Client: My target is a Chloroflexota protein containing a putative pyridoxamine 5'-phosphate oxidase domain: MAPTNFRSGVQNDNLIDITVTGRTSGRPISLPIWFTLDSNTLYLIPVKGSDTEWYKNLRKTPTIRVSAHGKAVTASAQVHTDQAQLDHVLELFREKYGKNVKSYYPKYDVAVAVPLA

The starting binder is a nanobody: EVQLVESGGGLVQPGGSLRLSCAASGRTGDIFAMAWYRQAPGKGRELVAGIDFPGYTKYADSVKGRFTISRDNAKNTLYLQMNSLRPEDTAVYYCAAALYLVLLNRLSNEGTFKYWGQGTLVTVSS

The two are predicted to dock like this:
């Protein structure tokens, strides 16, 4: 099954490629990004929070492609702004990237959930 | 896209000092890590020092205590202060930049960096 094979393929990776639609150009924009995977949901944190360019693009067009190892999954992104949700996502990042991971995110007002199922 | 231009290389006697500069231009707001690498004759390119987005630094063991990496975000310039230079520091020094977050331990991997300068030669000779 495509989502199961994708999840197992990235479980030990630090980076995944995301593709969003440029809000002005309408063209695909791809970049590598840190992520966590919890059950069937992939989580992303924009480095500059809601000021982050790819996040602004996603707000206009919530379709996101995540790709690694020659495989891709396209989904509709969900935005988290509730503090309990933000705390949960940050804790997942601490578990994966270490206790000092918050220092890489100077503004943490949003997280992005990408359901893979 | 990012352009990187190194300067400050030259000939120096053992025990001397040099300060390298790397001026970045273009999409500099998207730079999330920078590093100095060097390549001595007959050797592969190796990390000298790197600095990540929050400002944490990593140094090669051979330069710890002698070299200092720093940056000036207002000028988009990376620096390498090299003190107590030795003949084994002779190399072409390269500035490198990555446009995504990287863990500190990945700064030693050349593949981390998409953008590279053309290099500046440092010769340490008596």
């Amino acid at each position: 099954m495509a989502p199961t094979n994708f999840r197992s393929g990235v479980q030990n990776d630090n980076l995944i490629d995301i593709t969003v639609t440029g809000r002005t150009s309408g063209r695909p924009i791809s970049l590598p990004i840190w992520f966590t995977l919890d059950s069937n949901t992939l989580y992303l944190i924009p480095v500059k929070g809601s000021d982050t360019e790819w996040y602004k693009n996603l707000r206009k067009t919530p379709t996101i492609r995540v790709s690694a190892h020659g495989k891709a999954v396209t989904a509709s992104a969900q935005v988290h702004t509730d503090q309990a949700q933000l705390d949960h996502v940050l804790e997942l990042f601490r578990e994966k990237y270490g206790k000092n991971v918050k220092s890489y995110y100077p503004k943490y007002d949003v997280a992005v959930a990408v359901p893979l199922a | 896209e990012v352009q990187l231009v190194e300067s400050g290389g030259g000939l120096v006697q053992p025990g001397g000092s040099l300060r390298l500069s790397c001026a970045a231009s273009g999409r500099t707001g998207d730079i999330f890590a920078m590093a100095w690498y060097r390549q001595a004759p007959g050797k592969g390119r190796e990390l000298v020092a790197g600095i990540d987005f929050p400002g944490y630094t990593k140094y090669a063991d051979s330069v710890k205590g002698r070299f200092t990496i720093s940056r000036d975000n207002a000028k988009n310039t990376l620096y390498l202060q090299m003190n107590s230079l030795r003949p084994e520091d002779t190399a072409v020094y390269y500035c490198a930049a990555a446009l995504y977050l990287v863990l500190l331990n990945r700064l030693s991997n050349e593949g981390t960096f998409k953008y590279w300068g053309q290099g500046t030669l440092v010769t340490v000779s008596s």

What is the site like?

Consultant: It combines strand residues Leu15, Pro32 and Trp34, helix residues Ser103 and Tyr104, and loop residues including Val47, Lys48, Tyr105 and Pro106, so much of it is aromatic or hydrophobic. The nanobody's CDR1 loop meets target Val47 and Lys48, CDR2 lies around Tyr104, and CDR3 covers Trp34 and its neighbours. Numbering runs sequentially along each chain, without an antibody scheme. All the structures are models, and the binding effects estimated from them have not been checked by experiment.

Client: The first trial changes binder leucine 101 to proline. This CDR3 leucine rests against target Trp34, Val47, Tyr104 and Tyr105, and its backbone hydrogen-bonds to Trp34. What happens?

Consultant: Predicted binding is reduced, so the starting design remains the baseline, meaning the best design so far. The variant cannot be placed reliably on the target. Proline lacks leucine's reach and constrains the backbone, so it may disturb both the packing and the hydrogen bond.

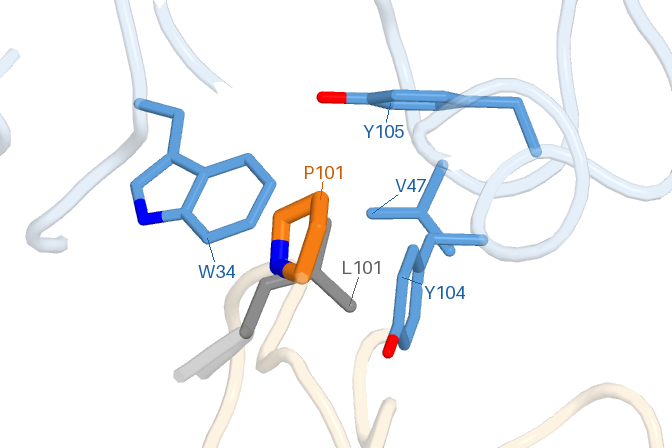
Binder leucine 101 to proline, with the old side chain gray, the new one orange, and target Trp34, Val47, Tyr104 and Tyr105 blue. Only one of the repeated predictions is pictured each time, with dashes for its possible hydrogen bonds; the text goes by what most predictions agree on, which may be fewer bonds.

Client: What about proline 54 to threonine, in CDR2? The proline lies against target Ser103 and Tyr104.

Consultant: That is computed to be unfavorable, and no dependable bound arrangement emerges. The proline ring probably both shapes the loop and offers the helix a compact nonpolar surface, which a more flexible, polar threonine would do less well.

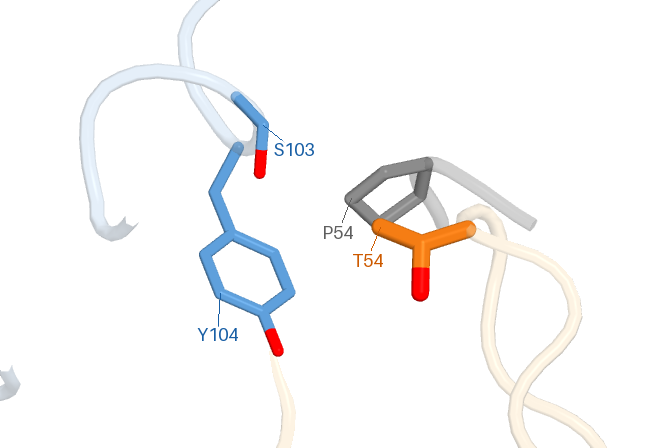
Binder proline 54 to threonine, beside target Ser103 and Tyr104.

Client: In CDR3, Tyr100 touches target Leu15 and Pro32. How does tyrosine 100 to aspartate fare?

Consultant: Predicted affinity falls. The new contacts are uncertain, but a short, charged side chain seems a poor substitute for a broad ring covering hydrophobic strand residues.

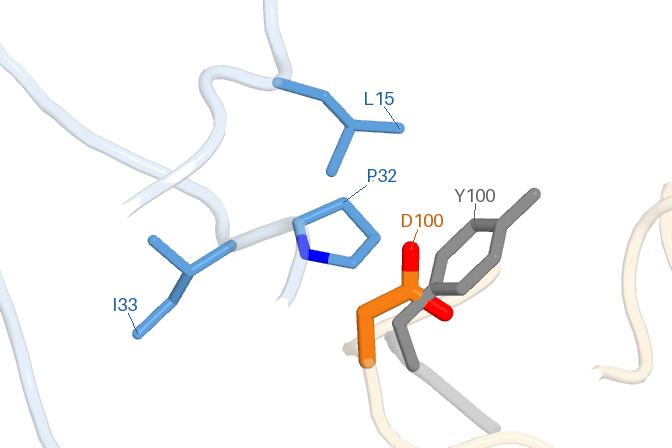
Binder tyrosine 100 to aspartate, with target Leu15, Pro32 and Ile33.

Client: And proline 54 to methionine, back at the contact with target Ser103 and Tyr104?

Consultant: The modelled interface deteriorates, leaving the binder's position in doubt. Methionine is nonpolar, so hydrophobicity alone apparently cannot replace the ring's shape or rigidity.

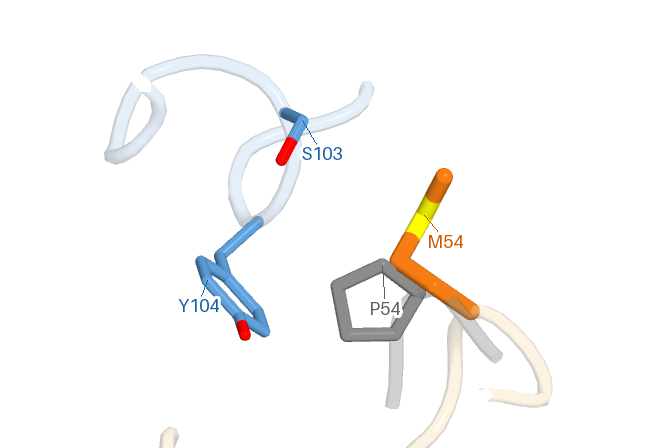
Binder proline 54 to methionine, beside target Ser103 and Tyr104.

Client: In CDR1, Phe32 leans on target Val47. What does phenylalanine 32 to leucine do?

Consultant: Predicted binding is greatly improved, and this variant becomes the baseline. Binder Leu32 touches the same Val47, so the contacts alone do not explain the gain. Possibly the smaller side chain fits against the valine more easily than a rigid aromatic ring, while staying hydrophobic.

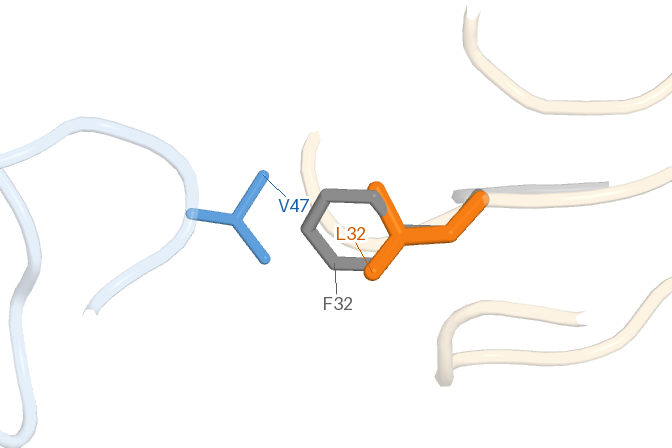
Binder phenylalanine 32 to leucine, next to target Val47.

Client: In that baseline, CDR3's Leu103 contacts target Trp34 and Tyr104. What comes of leucine 103 to proline?

Consultant: The mutation is computed to be unfavorable, so leucine stays. The proline keeps target Trp34 and trades Tyr104 for Leu15. Elsewhere, binder Asp30 gains a salt bridge to target Lys48, and binder Tyr56 settles against target Tyr104. Added contacts need not mean a better design: here they may fail to repay a strained loop or the loss of leucine's packing.

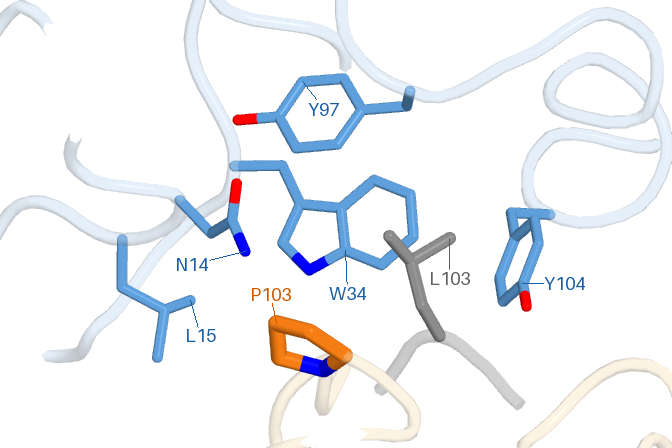
Binder leucine 103 to proline, among target Asn14, Leu15, Trp34, Tyr97 and Tyr104.

Client: How about binder proline 54 to aspartate, where the ring meets target Ser103 and Tyr104?

Consultant: Predicted affinity falls steeply, and there is no trustworthy placement. Besides removing the ring, this puts a carboxylate where it would probably shed water without finding a compensating charge.

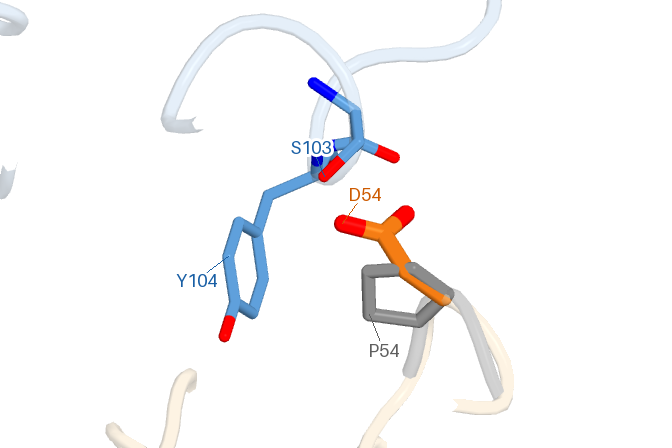
Binder proline 54 to aspartate, laid onto the earlier design's pose, with target Ser103 and Tyr104.

Client: Binder Leu101 sits among target Trp34, Val47, Tyr104 and Tyr105, with its backbone bond to Trp34. What about leucine 101 to methionine?

Consultant: Predicted binding is greatly reduced. The model gives no reliable contacts for the methionine. Since the two residues are similar in size and both hydrophobic, the likely lesson is that this pocket prefers leucine's branched shape to a flexible, unbranched chain.

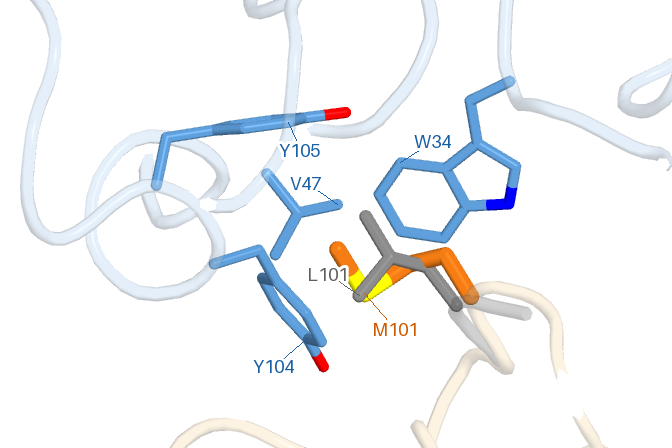
Binder leucine 101 to methionine, among target Trp34, Val47, Tyr104 and Tyr105.

Client: The next trial takes binder leucine 32 to isoleucine, at the contact with target Val47. How does it compare?

Consultant: The modelled interface deteriorates sharply, and the docking becomes uncertain. Isoleucine has the same atoms but branches closer to the backbone, which may crowd CDR1 or present the wrong surface to the valine.

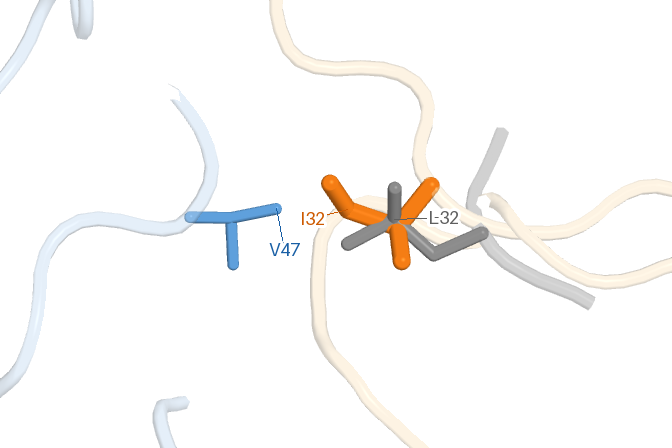
Binder leucine 32 to isoleucine, next to target Val47.

Client: What does binder proline 54 to glutamate do at target Ser103 and Tyr104?

Consultant: It is computed to be strongly unfavorable, again without a well-defined complex. Giving the acid a longer reach is no remedy. With polar, nonpolar and acidic replacements all losing, the simplest shared cause is the missing proline ring.

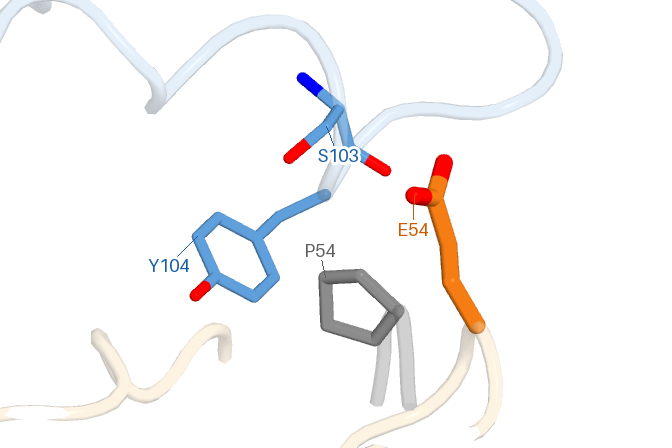
Binder proline 54 to glutamate, beside target Ser103 and Tyr104.

Client: And binder leucine 101 to tyrosine, in the pocket lined by target Trp34, Val47, Tyr104 and Tyr105?

Consultant: Predicted affinity falls a long way, and where the tyrosine would sit is unresolved. An aromatic pocket does not necessarily welcome another ring. Tyrosine is probably too long and flat for a space that suits leucine.

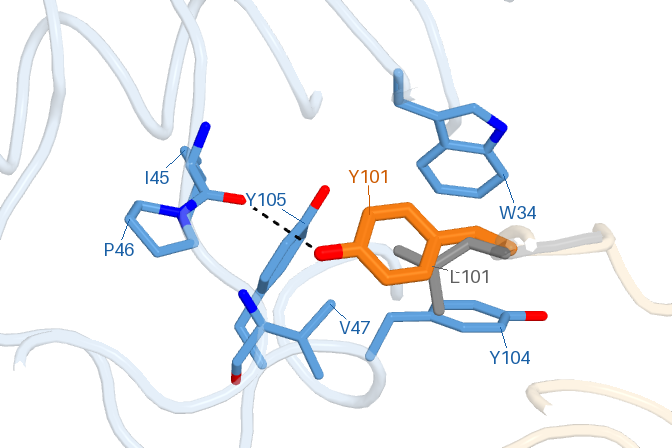
Binder leucine 101 to tyrosine, with target residues including Trp34, Val47, Tyr104 and Tyr105.

Client: Returning to the CDR1 residue against target Val47, what about leucine 32 to serine?

Consultant: Predicted binding is much reduced, so the baseline keeps Leu32. No convincing bound structure results. Small, polar serine presumably leaves the valine poorly covered. Taken with phenylalanine and isoleucine, it suggests that size, shape and hydrophobicity all matter here.

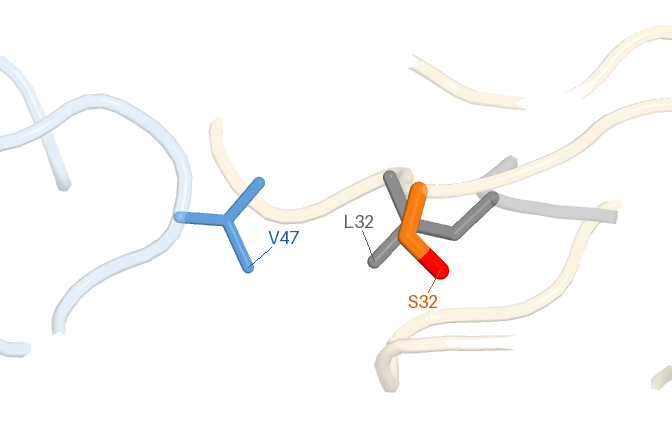
Binder leucine 32 to serine, next to target Val47.

Client: Arg106, in CDR3, has no consistent contact with the target. What happens with arginine 106 to glutamate?

Consultant: Predicted affinity rises, and Glu106 joins Leu32 in the baseline. The glutamate forms a hydrogen bond to Asn14, in a target loop next to Leu15. A carboxylate is a good acceptor for an asparagine amide, so this bond plausibly accounts for the gain, though the charge reversal could also contribute.

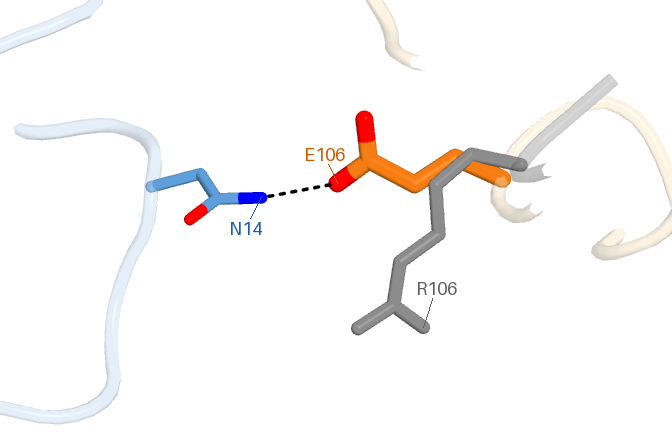
Binder arginine 106 to glutamate, near target Asn14.

Client: In CDR1, Gly29 hydrogen-bonds through its backbone to target Lys48. How does glycine 29 to serine do?

Consultant: Predicted binding is essentially unchanged, and the baseline retains glycine. Serine makes the same bond to Lys48. Because that bond uses the binder's main chain, a small side chain can apparently be added with little effect.

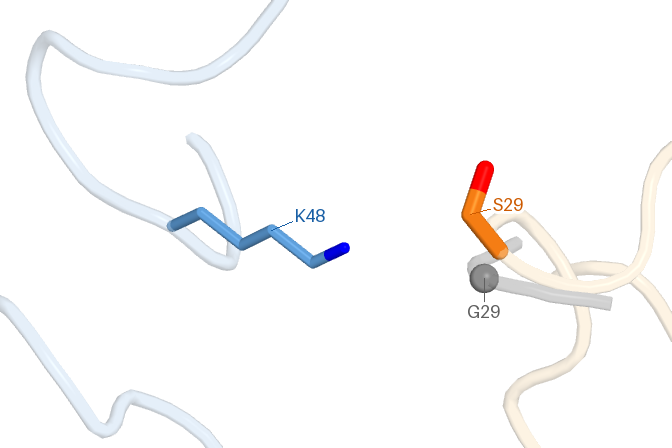
Binder glycine 29 to serine, near target Lys48.

Client: Asp52, in CDR2, both touches target Tyr104 and hydrogen-bonds to it. What about aspartate 52 to methionine?

Consultant: The modelled interface deteriorates severely, and the binder has no clear seat on the target. Methionine is longer and a poor hydrogen-bond acceptor, so it probably deprives the tyrosine of a polar partner and may crowd it too.

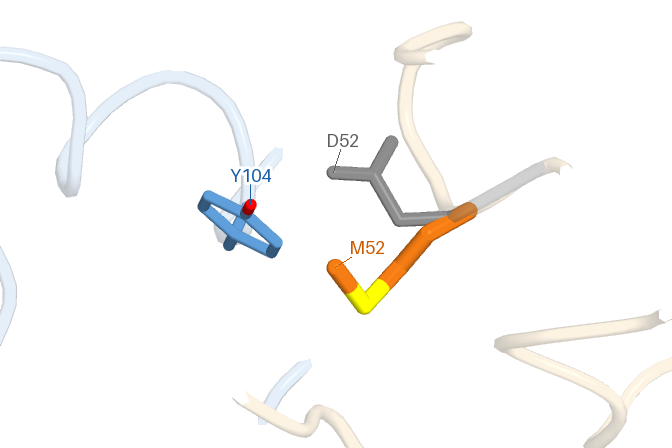
Binder aspartate 52 to methionine, laid onto the earlier design's pose, with target Tyr104.

Client: What does binder glycine 29 to threonine do, at the backbone link to target Lys48?

Consultant: It is computed to be roughly neutral and is not carried forward. The link persists, suggesting that even a small branched side chain fits here without adding anything useful.

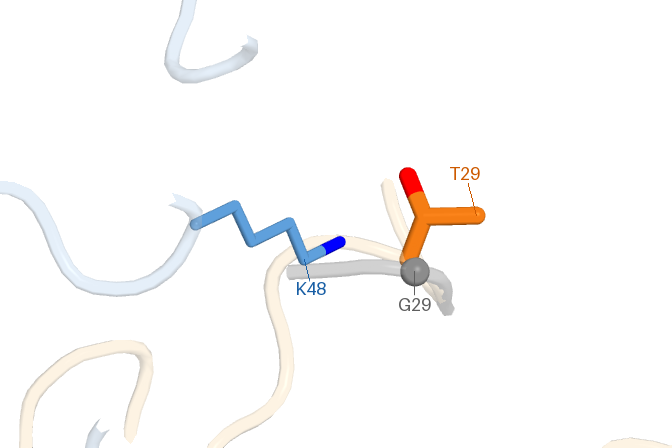
Binder glycine 29 to threonine, near target Lys48.

Client: And binder glycine 29 to tryptophan, at that same bond to target Lys48?

Consultant: Predicted affinity falls, so glycine stays. The backbone bond survives, which leaves the loss unexplained by the contacts. Given that serine and threonine are tolerated, the large ring may be harder for the loop to accommodate.

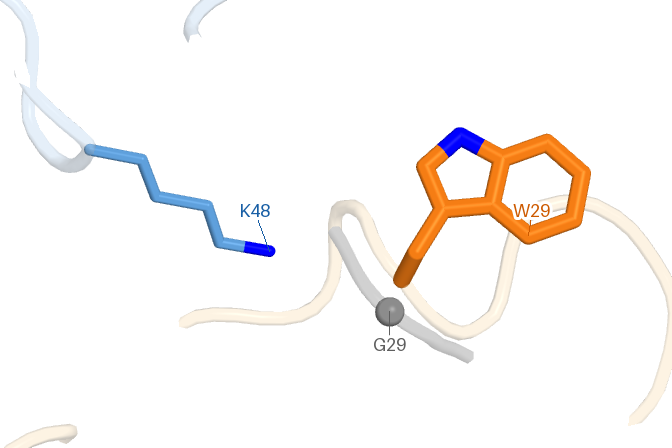
Binder glycine 29 to tryptophan, near target Lys48.

Client: Which design comes out best overall?

Consultant: The one carrying phenylalanine 32 to leucine and arginine 106 to glutamate. Its predicted binding is greatly improved over the start, and its interface is modelled with confidence.

Its sequence is: EVQLVESGGGLVQPGGSLRLSCAASGRTGDILAMAWYRQAPGKGRELVAGIDFPGYTKYADSVKGRFTISRDNAKNTLYLQMNSLRPEDTAVYYCAAALYLVLLNELSNEGTFKYWGQGTLVTVSS

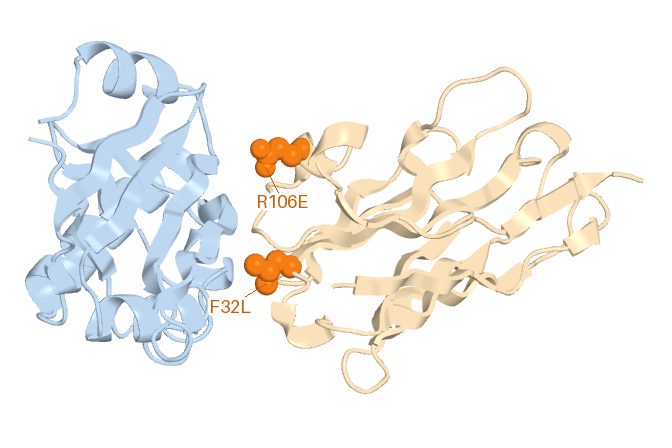
The whole final complex, with the target pale blue, the binder pale orange, and the side chains that differ from the start as orange spheres.

Client: So what does this target want from a binder?

Consultant: The predictions favor closely fitted hydrophobic side chains supported by polar bonds. Leucine is preferred at binder position 101, among target Trp34, Val47, Tyr104 and Tyr105, and at position 32, against target Val47. Around target Tyr104, they favor the binder's hydrogen-bonding Asp52 and rigid Pro54. Over the strands, binder Tyr100 covers target Leu15 and Pro32, while binder Leu103 meets Trp34. Glutamate at binder position 106 supplies a partner for target Asn14. Binder Phe53 touches target Val47 and Pro106, but no trial tests its importance. Binder position 29 bonds to target Lys48 through its backbone and accepts glycine, serine or threonine.

In the binder, the predictions argue against proline at 101 or 103, acids at 54 or aspartate at 100, losing the carboxylate at 52, serine at 32, and bulky rings at 29, 32 or 101. Even conservative swaps deserve caution: isoleucine at 32 and methionine at 101 preserve hydrophobic character, yet each greatly reduces predicted binding.